# Editing a nanobody against a DUF3168 protein

The target, a bacterial DUF3168 domain-containing protein: MVGYMTLADVKNALLGVLPGKVYHHFAATGAVAPYIVWAEDGQSGSLYGDGKMVKQVMEGTIDLFTKQEYDPLFSEIQHALNNAGIGFRLNSVQFEEDTQIFHHEWVWNIPMGV

The starting binder, a 124-residue nanobody: QVQLVESGGGLVQTGDSLRLSCAASGRTFSLRVMGWFRQAPGKERELVAAILTKGGVTYYADFAKGRFTISRDNAKNMLYLRMSSLKPEDTAVYYCAAATFRGDPSDPDLYAYWGQGTQVTVSS

Folding the sequences together gives this model.
């Protein structure tokens, strides 16, 4: 059985794709595309034993910002998440006209210990 | 879409506290970041604080750290800014802002939705 994961596993998978341009929670001031922002959104599931939490599933999002509509980083992120055993789904693809930036959003899930 | 309405501004004395409120309505489920900006006369609009709508992680401008607290009531779709130890340089119009994705919280271009603003005046 595969053991539990941590938030660092999500971070490290993304750093493998785009070193130096991965931000937790908020992008740095003046960040320039391409870059990645990721965050934990909360617990999506839990298991209790004797009134104590013994297992949880953490859910969050990954946001990729690119100047190109079909940037290869899209596929590279999905590959990295698969290789790390991180569950994910593509949630949306958007184009922000004010900034001319393409935005891809995934939801990720990991099994976490308590 | 999303409408934002600020309230709670006014005239206060140096050292006073004040709580600003922002009511969000419409398609609020799509929001990822909310924030407070301020604009003093003759100055550019600047971030005061931001909060992730999920997870509740906060970000503060340097001038706000230790004096201001951003918070959110998810059930009521309310954003708050508690300001304490107010100084004359805090005098500005304060704006509630919201974004549908995460990014640089200090960049006004991140935020698609803005309130009309509420004036805060801090006298000597």
């Amino acid at each position: 059985m595969v053991g539990y994961m941590t938030l660092a596993d999500v971070k490290n998978a993304l750093l493998g794709v785009l070193p130096g341009k991965v931000y937790h929670h908020f992008a740095a001031t003046g960040a320039v595309a391409p870059y990645i922002v990721w965050a934990e959104d909360g617990q999506s599931g839990s298991l209790y034993g004797d009134g104590k939490m013994v297992k949880q599933v953490m859910e969050g999002t990954i946001d990729l910002f690119t100047k190109q509509e079909y940037d290869p980083l899209f596929s590279e992120i999905q590959h990295a998440l698969n290789n790390a055993g991180i569950g994910f789904r593509l949630n949306s693809v958007q184009f922000e006209e004010d900034t001319q930036i393409f935005h891809h959003e995934w939801v990720w899930n990991i099994p976490m210990g308590v | 879409q999303v409408q934002l309405v600020e309230s709670g501004g006014g005239l206060v004395q140096t050292g006073d506290s004040l709580r600003l409120s922002c009511a969000a309505s419409g398609r609020t489920f799509s929001l990822r970041v909310m924030g407070w900006f301020r604009q003093a006369p003759g100055k550019e609009r600047e971030l005061v604080a931001a909060i992730l709508t999920k997870g509740g992680v906060t970000y503060y401008a340097d001038f706000a750290k230790g004096r201001f607290t951003i918070s959110r009531d998810n059930a009521k779709n309310m954003l708050y800014l508690r300001m304490s130890s107010l100084k004359p340089e805090d005098t500005a119009v304060y704006y509630c802002a919201a974004a549908t994705f995460r990014g640089d919280p200090s960049d006004p271009d991140l935020y698609a939705y803005w309130g009309q603003g509420t004036q805060v005046t801090v006298s000597s």

The site combined a target loop, His25 to Ala31, with strands bearing acidic residues (Asp41, Asp63, Glu105) and rings (Phe65, His103). The binder's CDR2 lay mainly against target His25 and Phe26, CDR3 spanned loop and strands, and CDR1 reached target Glu105. Numbering runs sequentially along each chain, with no antibody scheme.

Every structure, gain and loss described here is a computational estimate, with nothing measured. At each step, a script edited the best binder so far, the incumbent.

## CDR3 and its neighbours

In step 1, Arg102Ser with Asp104Gly was predicted to reduce affinity sharply against the incumbent. Arg102 had lain against target Val37 and Ala39, formed a salt bridge with Asp41 and hydrogen-bonded to Thr61. Serine managed only a hydrogen bond to the target's His25 backbone, while glycine gave up Asp104's hold on target Thr29 and Gly30. New links from binder Arg32 to target Thr61 and Asp63 apparently could not compensate.

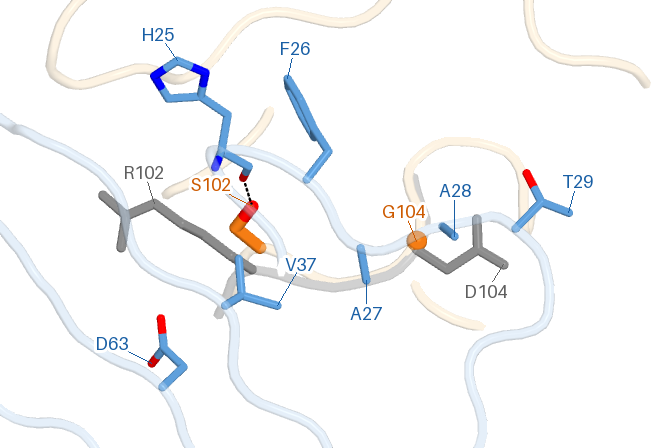
Arg102Ser and Asp104Gly near target His25, Thr29 and Val37, with old side chains gray, new ones orange and target residues blue. In every panel, a dashed line is a polar contact in that particular model; some don't hold up in repeat predictions, and the text doesn't count them.

Step 2 tried Arg102Phe with Asp104Asn, and the predicted call was much worse. The variant could not be placed reliably on the target. Phenylalanine has neither arginine's charge nor its hydrogen-bond donors, a plausible handicap beside target Asp41.

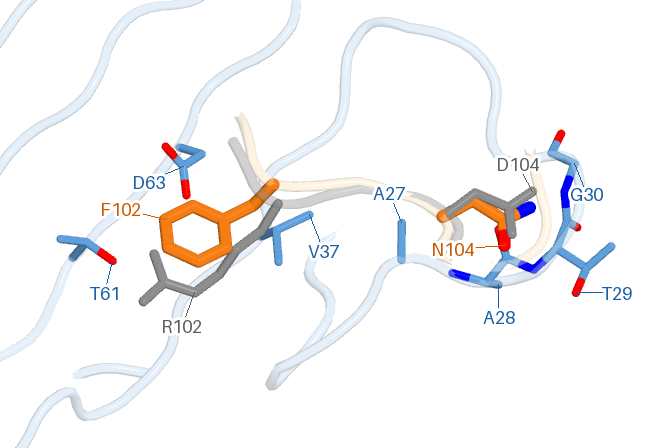
Arg102Phe and Asp104Asn, laid onto the incumbent's pose, near target Thr29, Val37 and Thr61.

Here's what Thr58Tyr with Phe101Met did in step 3: it lowered predicted affinity. Position 58 still only grazed target Phe26, which binder Val33 now touched. Methionine kept Phe101's partners, target Phe65 and His103. A flat ring may suit them better, but the contacts alone did not explain the loss.

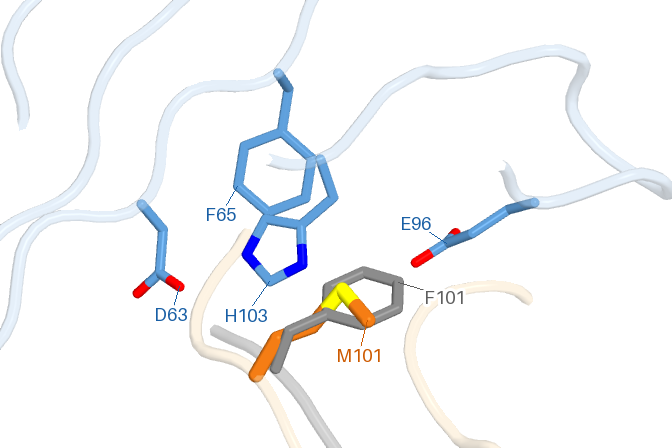
Phe101Met beside target Phe65 and His103.

Think of step 4, Leu52Ile with Pro105Glu, as a large downgrade to predicted binding. Leu52 had rested on target His25 and Phe26, and Pro105 on that same phenylalanine. No dependable pose emerged, perhaps because glutamate put a flexible, charged chain where a rigid ring had met an aromatic one.

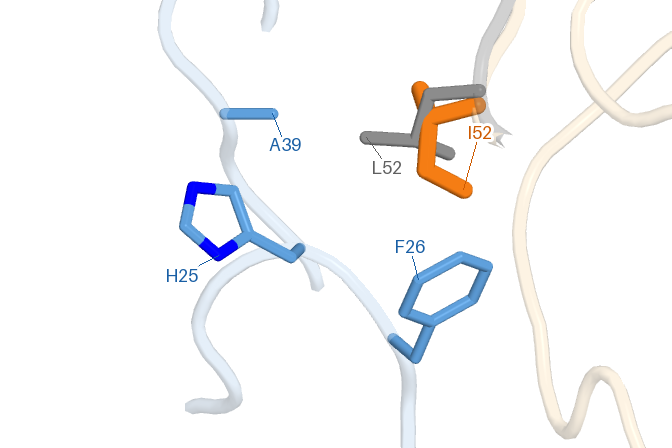
Leu52Ile, laid onto the incumbent's pose, beside target His25 and Phe26.

In step 5, Gly103Phe with Asp104Met was predicted to weaken binding greatly, and the placement became uncertain. Gly103 had made a backbone-to-backbone hydrogen bond with target Ala27, an approach that may leave little room for a ring. Methionine's side chain was also a poor candidate to replace Asp104's bond to the target's Gly30 backbone.

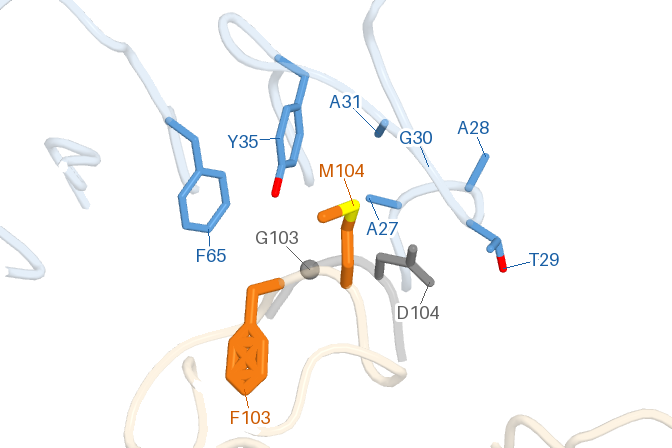
Gly103Phe and Asp104Met near target Ala27, Gly30 and Tyr35.

## Target Phe26 and the surrounding surface

For step 6, Leu52Phe with Tyr59Leu, the computed call was much worse. Both original residues had touched target Phe26, and the variant had no trustworthy pose. Moving an aromatic ring from position 59 to 52 may have spoiled the fit around it.

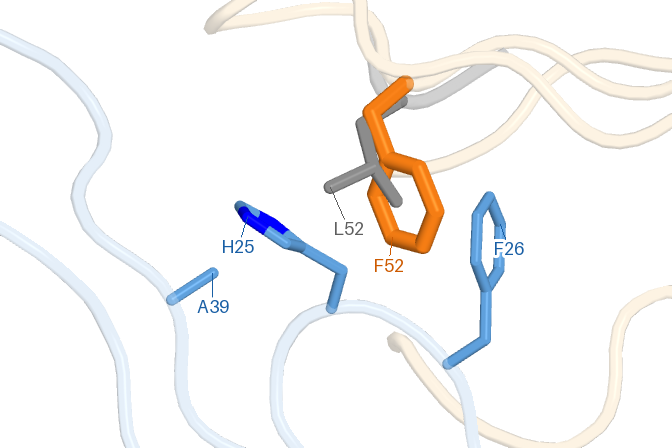
Leu52Phe beside target His25, Phe26 and Ala39.

Step 7's Gly103Asn with Asp104Gly lowered predicted affinity. Asparagine kept the backbone bond to target Ala27, but Gly104 lost the contacts with target Thr29 and Gly30. The drop was smaller than in step 1, which shared Asp104Gly, suggesting that Arg102Ser was costlier than Gly103Asn.

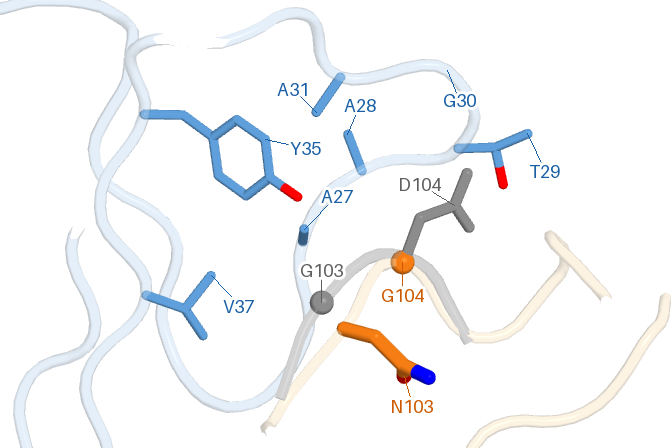
Gly103Asn and Asp104Gly near target Ala27, Thr29 and Gly30.

Step 8, Leu52Ile with Phe101Glu, amounted to a steep downgrade in modelled binding, with no reliable pose. Glutamate removed the ring facing target Phe65 and His103 and would bring negative charge near target Glu96. However, Leu52Ile, shared with step 4, could also have contributed.

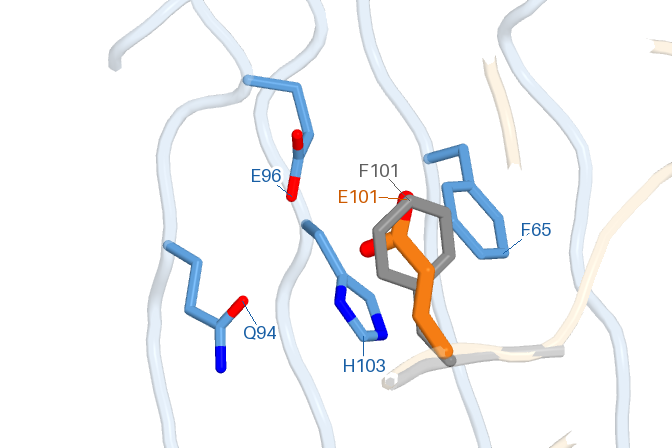
Phe101Glu near target Phe65, Glu96 and His103.

In step 9, Arg32Ile with Tyr59Lys was expected to cut affinity severely. The binding geometry was unresolved, but isoleucine could not reproduce Arg32's salt bridge to target Glu105, and lysine offered target Phe26 no aromatic face.

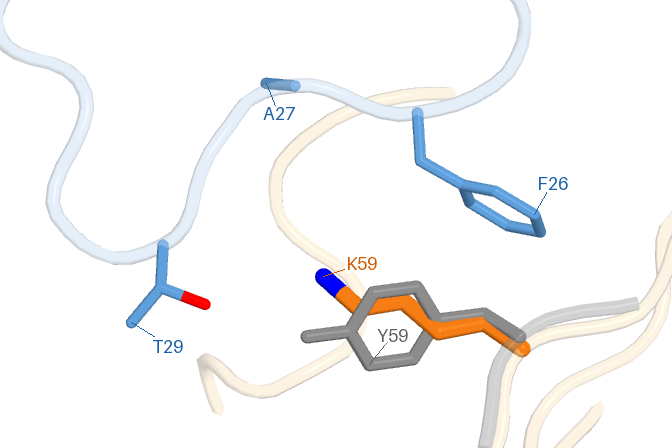
Tyr59Lys near target Phe26 and Thr29.

Step 10 tried Arg32Tyr with Tyr59His, and the predicted call was far worse, again without a convincing pose. Histidine kept a ring at 59, though a smaller, more polar one. Both steps removed Arg32's charge and Tyr59 together, so their contributions could not be separated.

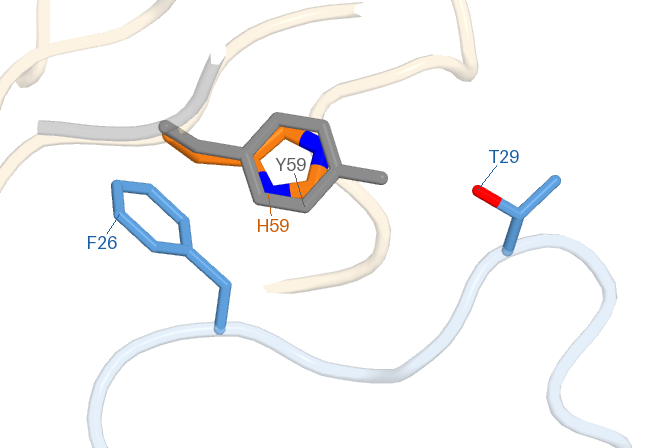
Tyr59His beside target Phe26 and Thr29.

Here's what Phe101Trp with Pro105Ile did in step 11: predicted affinity fell. Tryptophan kept target Phe65 and His103 and also reached Glu96, while isoleucine still met target Phe26. The contacts did not account for the decline, though losing proline's rigidity may have loosened CDR3.

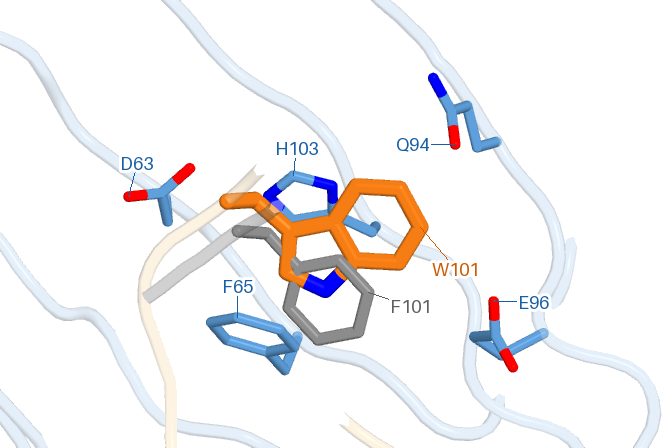
Phe101Trp among target Phe65, Glu96 and His103.

## The two ends of the target loop

Think of step 12, Val57Tyr with Asp104Asn, as a downgrade to predicted binding. Tyrosine kept valine's contact with target His25 and added Phe26, which binder Val33 also reached. Asparagine stayed against target Thr29 but lost the bond to the Gly30 backbone, suggesting that aspartate's charged carboxylate was the better acceptor there.

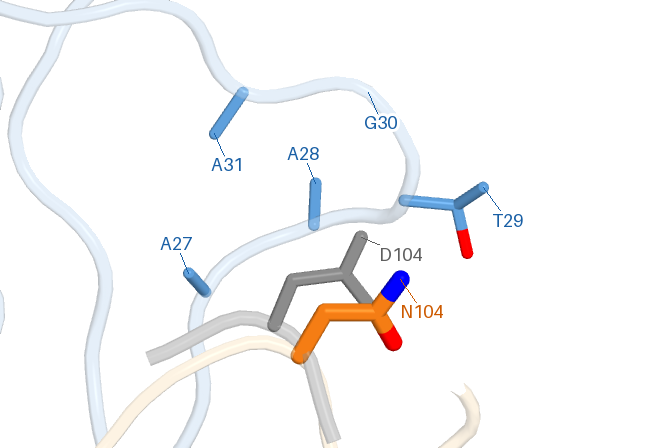
Asp104Asn beside target Thr29 and Gly30.

In step 13, Val57Gln with Ser106Thr was predicted to enhance affinity, and it became the incumbent. Valine had simply leaned on target His25. Glutamine, longer and polar, kept that contact and hydrogen-bonded to both His25 and the target's Glu40 backbone. Position 106 still only brushed target Thr29. Binder Arg102 left target Ala39, settled against Thr61 and gained a salt bridge to Glu105. The new polar contacts plausibly helped, though neither edit was tested alone.

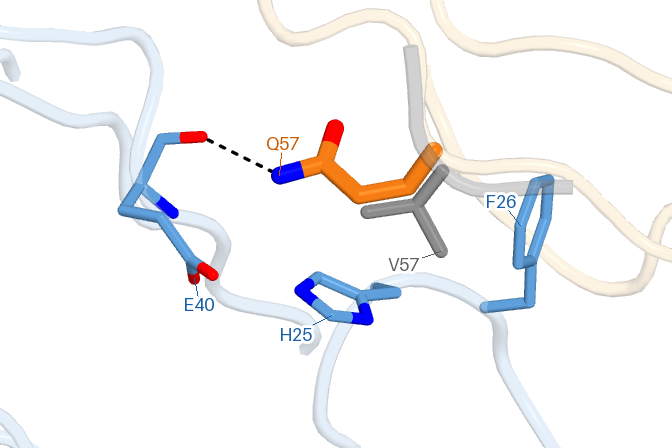
Val57Gln near target His25 and Glu40.

For step 14, Thr100Arg with Pro105Tyr, the predicted call against this new incumbent was much worse. Thr100 had made no lasting target contact, whereas Pro105 had sat on target Phe26. With no secure pose, crowding by either larger side chain remained only a possibility.

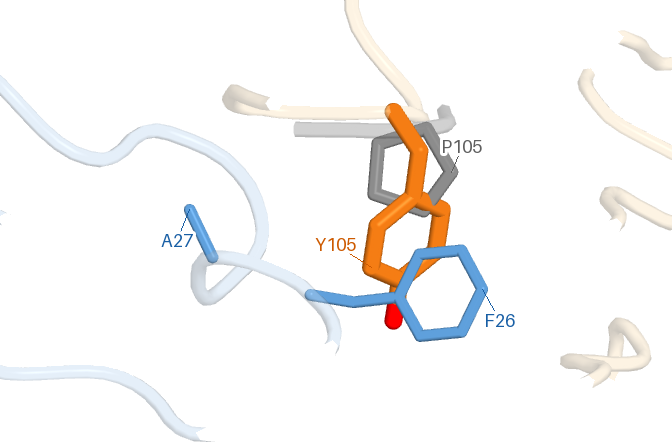
Pro105Tyr near target Phe26 and Ala27.

## Where CDR3 and CDR2 meet the strands

Step 15's Arg102Lys with Gly103Trp lowered predicted affinity drastically and left the pose in doubt. In the incumbent, Arg102 paired with target Asp41, Asp63 and Glu105. Lysine kept the charge but lacked arginine's broad hydrogen-bonding head, and tryptophan may have obstructed the approach to target Ala27.

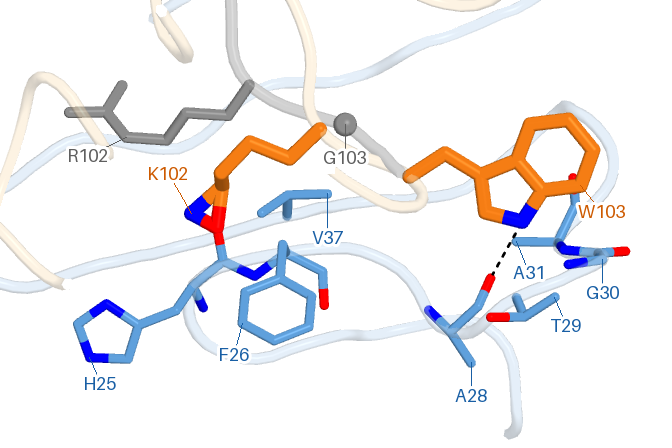
Arg102Lys and Gly103Trp near target Phe26, Thr29 and Val37.

Step 16, Phe101Leu with Gly103Ala, was a major downgrade to computed binding. Leucine retained target Glu96 and His103 but lost Phe65, and alanine lost the backbone bond to target Ala27. Since the larger asparagine had kept that bond, bulk alone was an unlikely cause. Position 103 may need a backbone shape that glycine and asparagine adopt more readily.

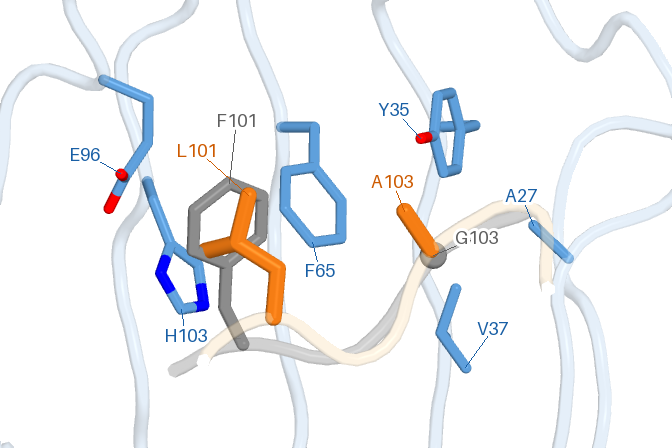
Phe101Leu and Gly103Ala near target Ala27, Phe65 and His103.

In step 17, Arg102Ser with Gly103Glu was predicted to reduce affinity heavily, and no credible pose was found. The pair removed a positive charge and added a negative one near the target's acidic strands, probably a poor match.

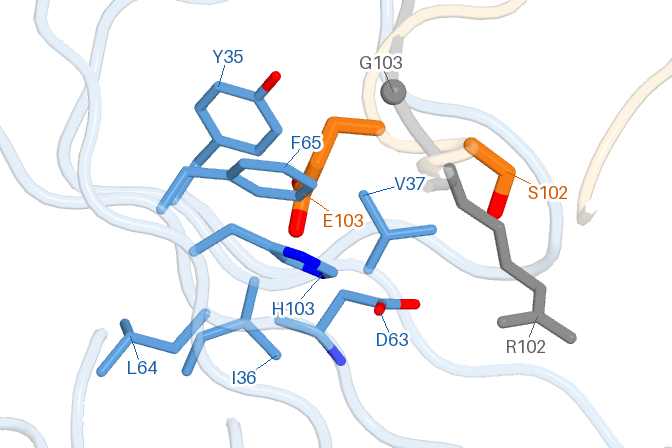
Arg102Ser and Gly103Glu, laid onto the incumbent's pose, near target Tyr35, Val37 and Asp63.

For step 18, Leu52Asp with Pro108Leu, the predicted call was better, and it became the incumbent. Aspartate only skimmed target His25 and Phe26, where leucine had nestled, and position 108 still had no steady target contact. Binder Arg32 gained a salt bridge to target Asp41 and contact with Thr61, and binder Val33 met target Phe26. Meanwhile, Gln57 lost its hydrogen bonds and Phe101 left target Glu96. Any benefit seemed indirect, and neither edit could be credited alone.

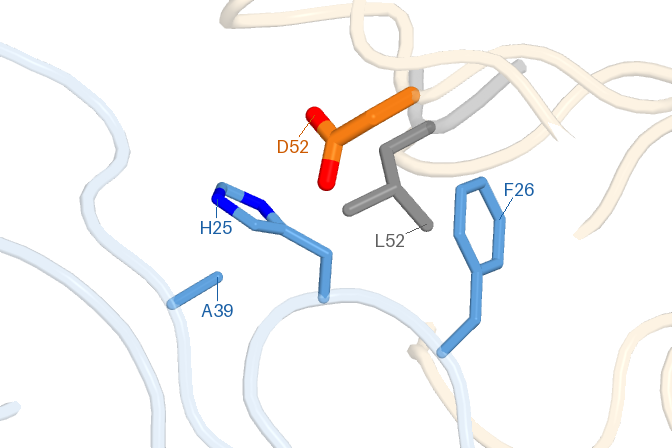
Leu52Asp beside target His25, Phe26 and Ala39.

## What this target wants

The best design carried Leu52Asp, Val57Gln, Ser106Thr and Pro108Leu. It was predicted to bind far better than the start, with a confidently modelled interface.

Its sequence: QVQLVESGGGLVQTGDSLRLSCAASGRTFSLRVMGWFRQAPGKERELVAAIDTKGGQTYYADFAKGRFTISRDNAKNMLYLRMSSLKPEDTAVYYCAAATFRGDPTDLDLYAYWGQGTQVTVSS

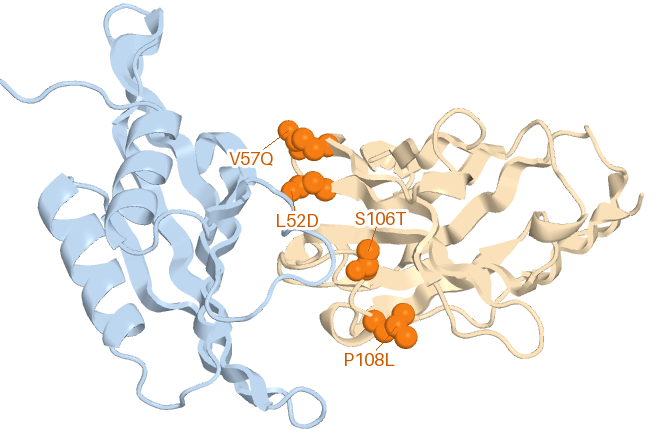
The final complex, with the target pale blue, the binder pale orange and side chains that differ from the start as orange spheres.

Because edits came in pairs, preferences at single positions are inferences. The predictions favored arginines at binder positions 32 and 102, facing the acidic patch around target Asp41 and Glu105, and phenylalanine at 101, against target Phe65 and His103. Along the target loop, they favored Gly103 for the backbone bond to Ala27 and Asp104 for the bond to Gly30. Binder Tyr59 and Pro105, joined by Val33, covered target Phe26.

The gains came with edits around that core. The best design had polar glutamine at 57 beside target His25, Thr106 against target Thr29, and small, polar aspartate at 52, where isoleucine and phenylalanine appeared only in much poorer variants. Binder Asp109 sat near the like charges of target Glu96 and Asp98, a possible weakness left untested.

Above all, the predictions favored leaving binder residues 101 to 105 intact, and avoiding the loss of either arginine, bulk at 103 or acid at 101.